User: The target is a cell wall hydrolase SleB domain-containing protein from Coccinellidae.

Target sequence: MSPSEMRFFVLVLFNFLFTAKLFESVSALTDREIFAKTVYGEARGEPVEGQIWVAWVIKNRARANKKYWGGSKIGDVCRHPYQFEPWNGKTDIIITEPAVYKRIKTLTDQIYDDPPSQDPTDGSQYFHSTYMKKYPSWVKNCKKTRTIGHHIFYKALR

Starting binder: MKLVEFLIDLFVNKDRPHELTPEEEELEERKADYAKEIVPDDTEFDPENEEDYEVFQKLQERMAQKVKEMEKE

Computed backbone of the complex, before any changes:
């Protein structure tokens, strides 16, 4: 191997290792971290029960494994385009209240591991804000399960 | 399910921590109007149908771009 061939291989290997390291840094969020950050963004000011219900809606969507909800991985469900406002146009969610985030992370880590039999929401898969003057059109195909804090939760009729 | 309703549900009157001001309500109405403009009248939609979903994804991208422009105004 000539000196110039050795320099070429070293440069290629170095660029590969550098780009792999940069890619790893950019995509370091785990499924559990995405889950916790989503519930934080959607419900950080809500009662604990409301946070639990938002988490279960996400998990119930993942269990349903629908393409229009992002599939079967919780992190993919959370970041599916335009489903959860905190992710719209963003690669991360900024944590401004670390103590609140920690408490939510504890809840979502437990729910992440919970079996479906622990679902307190009766299979709820939708929610919207109590502040909406005109309800989303999908409500006509759903049954209300509960209002908690500023969220109204629903399950699909079909 | 009507395609326009599904598109509106994604972009208009999203979950919010407060009641909308009149200015915010006007923006939401403009989003709904645009969704109606780009969707053929009374188009039915099955999100589990692959061909229907591909059409929807293209409209979703158009809607997203337009919403970004509206929010910068």
């Amino acid at each position: 191997m000539s000196p110039s061939e050795m320099r070429f291989f070293v440069l290629v290997l170095f660029n590969f290792l550098f780009t792999a390291k940069l890619f790893e840094s950019v995509s370091a969020l785990t499924d559990r971290e995405i889950f916790a950050k989503t519930v934080y963004g959607e419900a950080r000011g809500e009662p604990v029960e409301g946070q639990i219900w938002v988490a279960w809606v996400i998990k119930n969507r993942a269990r349903a494994n629908k393409k229009y909800w992002g599939g079967s991985k919780i992190g993919d469900v959370c970041r599916h385009p335009y489903q959860f406002e905190p992710w719209n146009g963003k690669t991360d969610i900024i944590i401004t209240e670390p103590a609140v985030y920690k408490r939510i992370k504890t809840l979502t880590d437990q729910i992440y591991d919970d079996p479906p039999s622990q679902d307190p929401t009766d299979g709820s898969q939708y929610f919207h804000s109590t502040y909406m003057k005109k309800y989303p059109s999908w409500v006509k195909n759903c049954k209300k399960t509960r209002t908690i804090g500023h969220h109204i939760f629903y399950k699909a009729l079909r | 399910m009507k395609l326009v309703e599904f598109l509106i549900d994604l972009f208009v009157n999203k979950d919010r921590p407060h009641e909308l001001t009149p200015e915010e309500e006007e923006l939401e109405e403009r989003k709904a109007d645009y969704a109606k403009e780009i969707v053929p009248d009374d188009t039915e939609f099955d999100p589990e149908n692959e061909e229907d979903y591909e059409v929807f994804q293209k409209l979703q991208e158009r809607m997203a771009q337009k919403v970004k422009e509206m929010e910068k105004e």

Model: Every structure and binding outcome discussed here is a computed prediction rather than a measurement.

User: Binder E25 forms a salt bridge with target K133, and binder Q60 rests against target Y82. How do E25D and Q60Y together alter the interaction?

Model: The predicted interaction is diminished, so the starting design remains the running best. No reliable pose emerges. Aspartate may be too short for the bridge, or tyrosine too bulky, but this step cannot separate them.

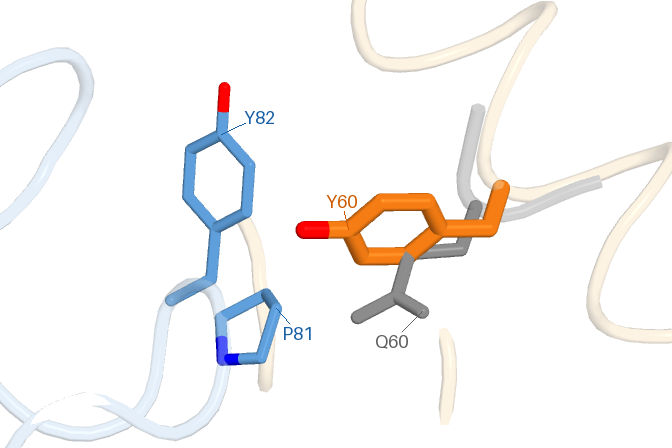
Q60Y beside target P81 and Y82, with the old side chain gray, the new one orange and target residues blue. These views use one predicted model apiece and draw its polar contacts as dashes; the text follows the consensus of the predictions, so the two can differ.

User: Binder R16 hydrogen-bonds through its backbone to target S129, while binder E48 and E50 pair with target K66 and K67. Does the R16F, E48A, E50Y variant bind more or less avidly?

Model: Much less avidly, by prediction, and it is dropped. Its placement is uncertain. Removing two acids that face lysines plausibly costs attraction, though F16 may contribute.

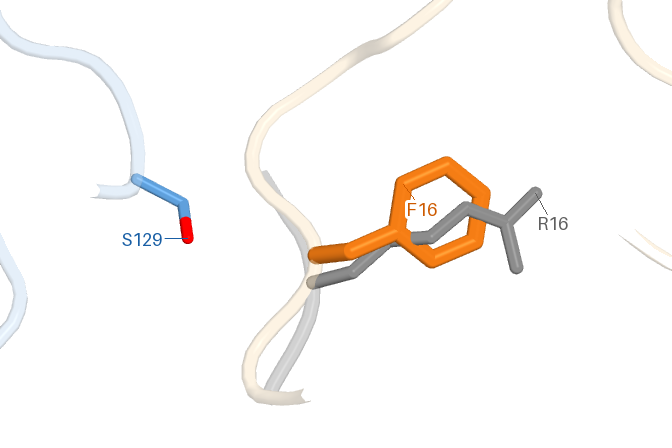
R16F with target S129.

User: Binder E5 touches target S137 and forms a salt bridge with target K140. Does E5H gain or lose affinity?

Model: Neither; predicted affinity is about the same, and E5 stays. Histidine keeps the S137 contact without the bridge, while binder L10 settles against target Y82. The bridge seems dispensable.

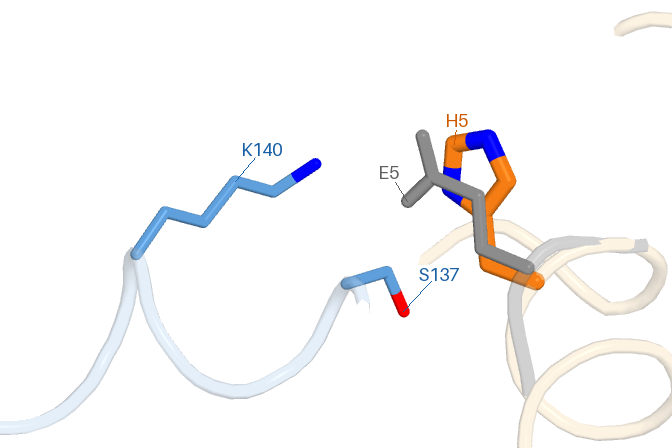
E5H with target S137 and K140.

User: Binder Y53 lies against target K67 and Y68. Does Y53R bind more tightly than the running best?

Model: No, it is predicted to bind far less tightly and is discarded. There is no trustworthy pose, but replacing an aromatic ring with a positive charge beside a lysine probably sacrifices packing and adds repulsion.

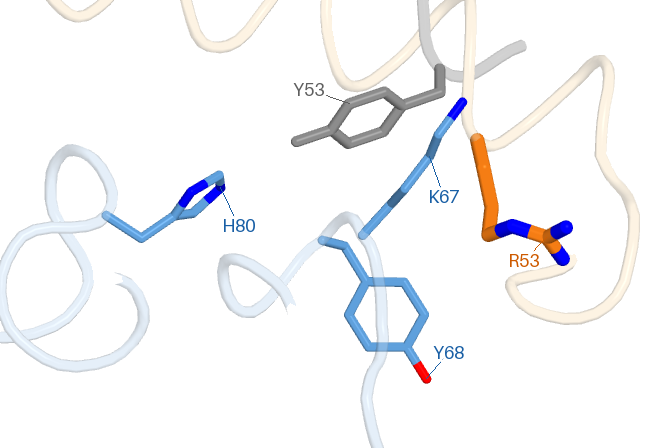
Y53R with target K67, Y68 and H80.

User: Binder L10 grazes target Y82 and Q83, and binder A64 sits against Y82. Are L10R and A64R likely to hurt the interaction?

Model: Yes, the pair likely hurts it, and neither is kept. The model cannot place this binder with confidence. Two long, positive side chains may crowd Y82, though either alone could be responsible.

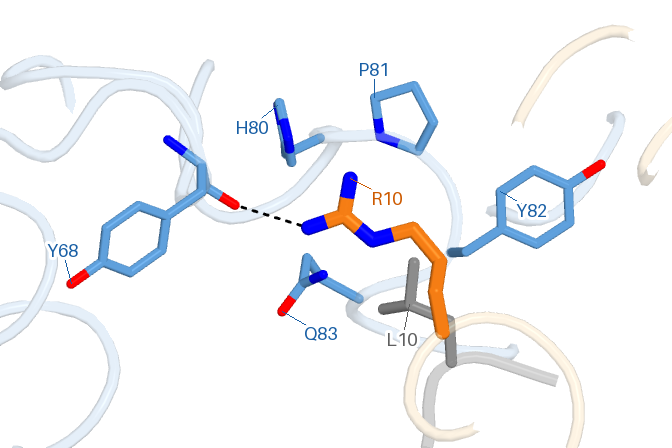
L10R near target Y68, Y82 and Q83.

User: Binder E19, in a loop, only brushes target Y131. What is the impact of E19P on binding?

Model: Positive, most likely, and this becomes the running best. Proline packs against Y131 and may stiffen the loop. Binder L10 and E48 also gain contacts with target Y82 and Y68, respectively, while binder D15 loses its packing against target S129.

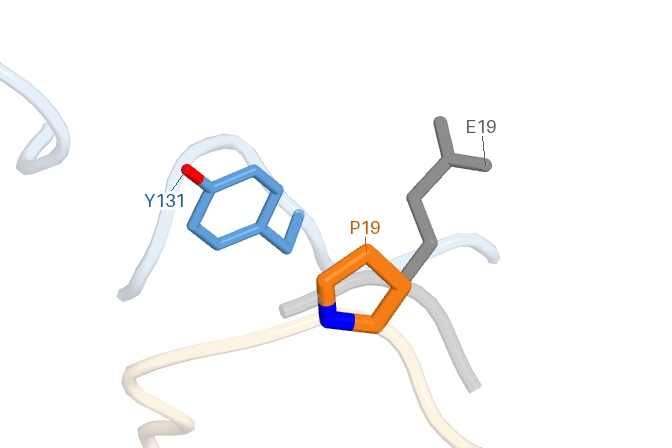
E19P with target Y131.

User: Binder K14 lightly touches target E85 and M132, binder H18 grazes target Y131, and P19 packs against that ring. How do K14L, H18W and P19E alter the interaction?

Model: It is greatly diminished in the prediction, so all are dropped. L14 finds no lasting partner, W18 hardly reaches Y131, and E19 still rests on it. Binder F6 loses target Y68. Undoing the proline may explain part of the decline.

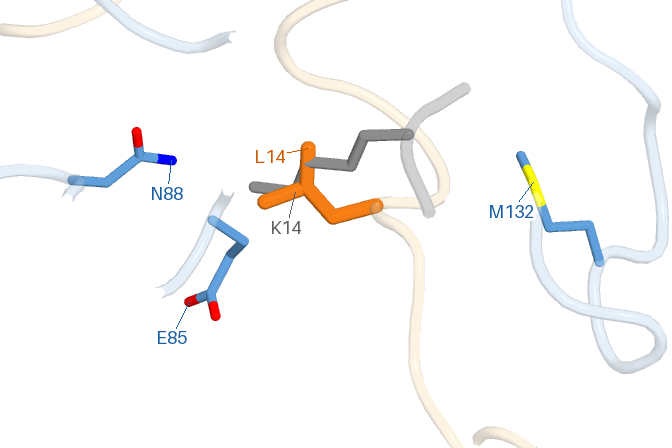
K14L near target E85, N88 and M132.

User: Binder R16 has its backbone hydrogen bond to target S129. Does R16Q alone bind more or less avidly?

Model: About equally avidly, as modelled, so R16 stays. Glutamine keeps that bond and touches target M132, while binder K14 bonds to the backbone of target Q83. The positive charge appears unnecessary here.

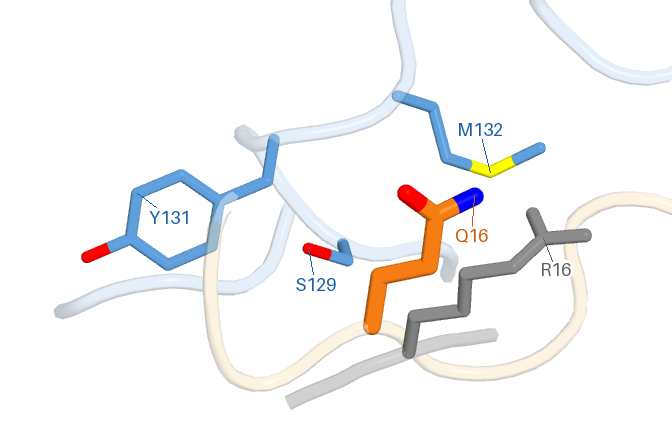
R16Q with target S129, Y131 and M132.

User: Binder L10, in the first helix, now leans on target Y82. Does L10P gain or lose affinity?

Model: It loses a great deal of predicted affinity and is set aside. The pose shifts, with P10 making a backbone hydrogen bond to target Q83. Binder F11 leaves Y82 for target R61, Y68 and W69, and binder D9 stops packing against target S137 and W138. Proline lacks a backbone amide hydrogen and probably distorts the helix.

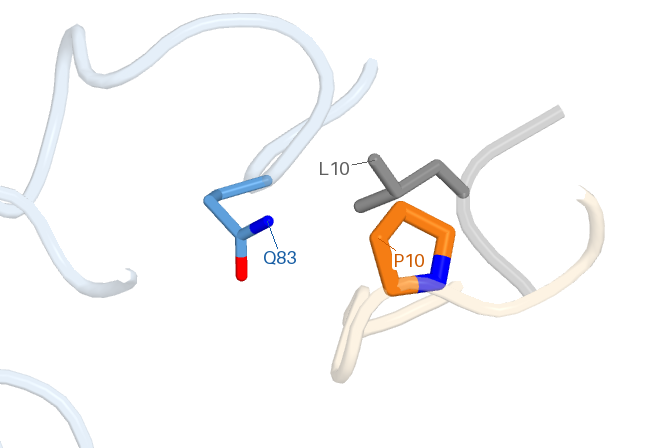
L10P with target Q83, the old binder overlaid on the new pose.

User: Binder L10 contacts target Y82. Binder D15 touches target F127 and hydrogen-bonds to target S129 and H151, but lies near the negative target E42. Does the L10R, D15N variant bind more tightly?

Model: Yes, far more tightly by prediction, making it the running best. R10 hydrogen-bonds to the backbone of target Y68 and lies along Y82 and Q83. N15 hydrogen-bonds to E42, retaining contact with F127 and H151. Binder R16 gains a salt bridge to target E85, and binder P17 meets target E46.

Swapping an acid for an amide plausibly turns repulsion into attraction, although neither substitution is isolated. Arginine evidently can fit at position 10, casting suspicion on A64R in the earlier pair.

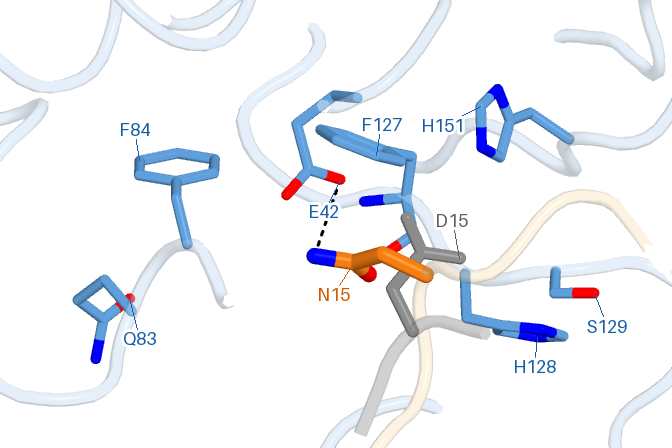
D15N with target E42, F127, S129 and H151.

User: Binder K14 shares a backbone hydrogen bond with target S129 and touches target M132 and P136. Binder R16 engages target E85 and S129, and binder A64 contacts target Y82. Are K14Q, R16Q and A64I likely to hurt?

Model: Yes, they likely do, and the running best stands. Q14 moves to target Y82, E85 and N88. Q16 keeps S129 and touches M132 but forfeits the salt bridge, while I64 stays against Y82. Binder N15 loses its bond to target H151. Releasing position 14's backbone anchor may be costly.

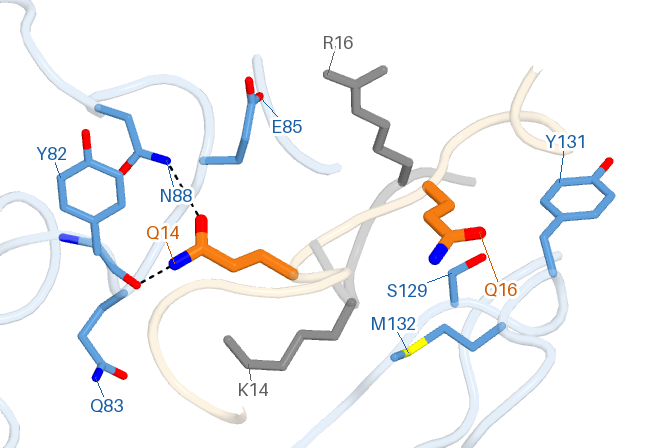
K14Q and R16Q near target Y82, E85, N88, S129 and M132.

User: Binder R16 and A64 have those same partners, and binder Q65 has no stable target contact. What is the impact of R16Q, A64I and Q65E?

Model: Positive, most likely, and all three enter the running best. Q16 keeps its backbone bond and nestles against target S129, Y131 and M132. I64 contacts Y82, and E65 has no steady partner. Binder V12 and K14 gain target M132 and H128, respectively, though binder N15 loses target F127 and H151.

Comparison with the previous step suggests that keeping K14 matters, but Q65E also differs and could act indirectly.

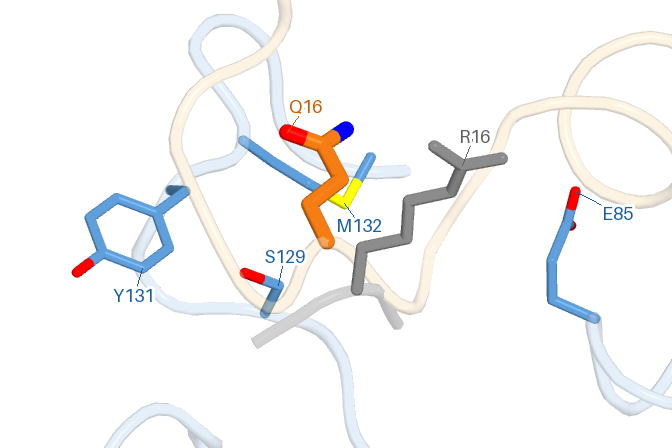
R16Q with target E85, S129, Y131 and M132.

User: Binder K14 lies against target H128, M132 and P136 and bonds to S129, while binder N15 touches target E42. How do K14A and N15D alter the interaction?

Model: The computed interaction is sharply diminished, and both are rejected. A14 retains H128 and the backbone bond but loses M132 and P136. D15 puts a negative charge near target E42 and E85. Lost packing and renewed repulsion probably both contribute.

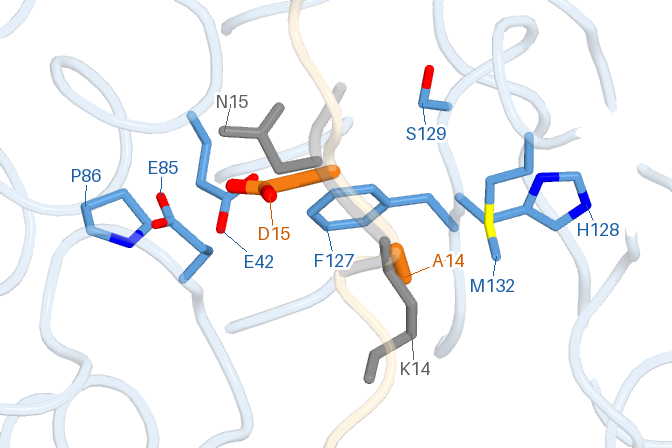
K14A and N15D near target E42, E85, H128, S129 and M132.

User: Binder N13 touches target E85, and binder Q16 contacts target S129, Y131 and M132. Does the N13Q, Q16N variant bind more or less avidly?

Model: About equally avidly in the model, so neither is kept. Q13 still touches E85. The shorter N16 loses its packing but bonds through its backbone to S129 and E85, and binder K14 and N15 add backbone bonds to E85. These gains may offset the lost packing.

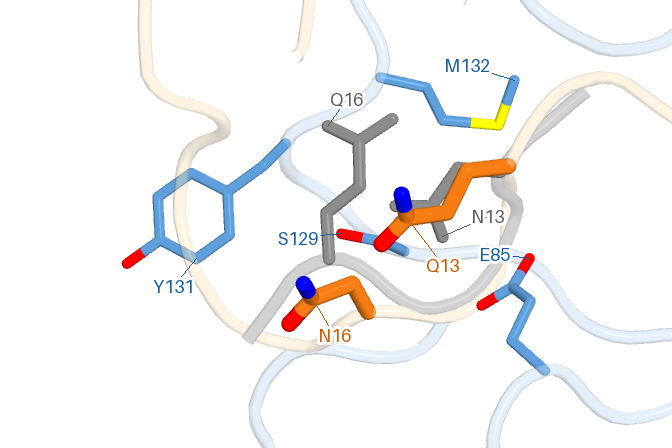
Q16N and N13Q with target E85, S129, Y131 and M132.

User: Binder P17 and V67 only skim target Y131 and Y82, respectively, and binder E25 forms its salt bridge with target K133. Does the P17A, E25W, V67T variant gain or lose affinity?

Model: It loses predicted affinity heavily and is discarded. W25 touches K133 without pairing charges, A17 still skims Y131, and T67 has no lasting contact. Binder K14 loses target H128 and its S129 bond. The missing bridge or a looser loop could be responsible.

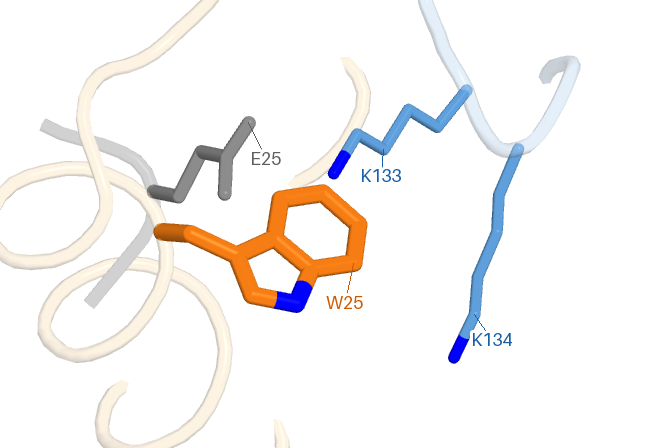
E25W with target K133 and K134.

User: Binder K14 contacts target H128, S129, M132 and P136, binder N15 touches target E42, and binder Y53 rests on target K67 and Y68. Does the K14E, N15R, Y53L variant bind more tightly?

Model: No, it is expected to bind less tightly, and the running best holds. E14 loses H128 but hydrogen-bonds to target W138. R15 adds contacts including target F84 and F127, yet approaches the positive target R61. L53 keeps K67 but loses Y68. Repulsion and lost aromatic packing may outweigh the additions.

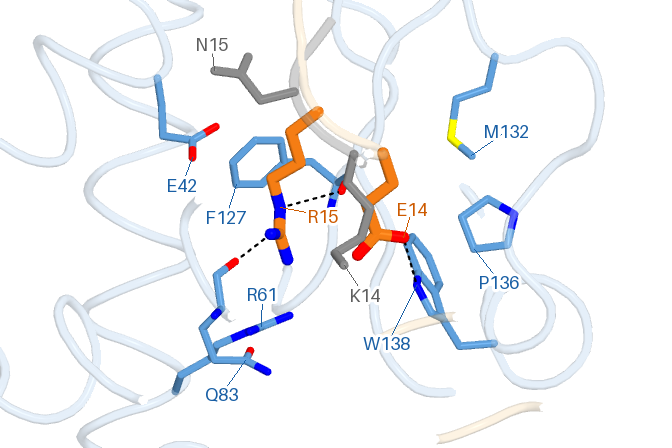
K14E and N15R near target E42, R61, F127, M132 and W138.

User: Which design is best overall, and what does this target want from a binder?

Model: The best carries L10R, D15N, R16Q, E19P, A64I and Q65E. It is predicted to bind far better than the start, with a confidently modelled interface.

Final binder: MKLVEFLIDRFVNKNQPHPLTPEEEELEERKADYAKEIVPDDTEFDPENEEDYEVFQKLQERMIEKVKEMEKE

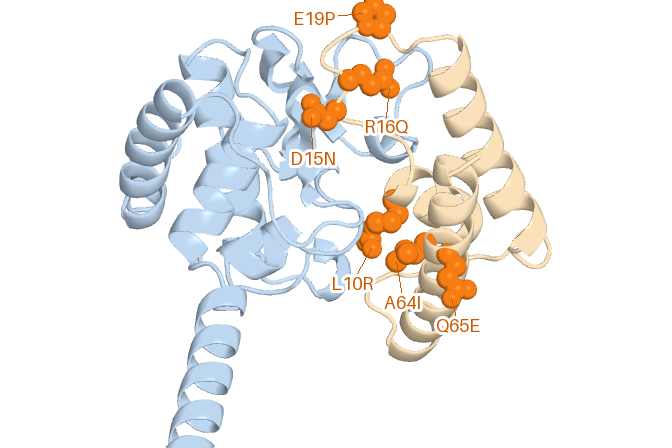
The final complex, with the target pale blue, the binder pale orange and side chains differing from the start as orange spheres.

The predictions favor a binder loop that bonds to target S129 through the backbone at positions 14 and 16. They favor lysine at 14 against target H128, M132 and P136, a neutral amide at 15 beside target E42, and proline at 19 against target Y131. Position 16 tolerates arginine, glutamine or asparagine.

Around that loop, binder R10, F11 and I64 surround target Y82, binder Y53 covers target K67 and Y68, and binder D9 hydrogen-bonds to target S137 and W138, although D9 and F11 are never varied. Binder E25 and E48 pair with target K133 and K66, while the charge at position 5 seems optional.

The clearest things to avoid, by prediction, are proline at 10 and arginine at 53. Evidence from combined substitutions also argues against a charge at 15, arginine at 64, and replacing K14 or the acids at 25, 48 and 50.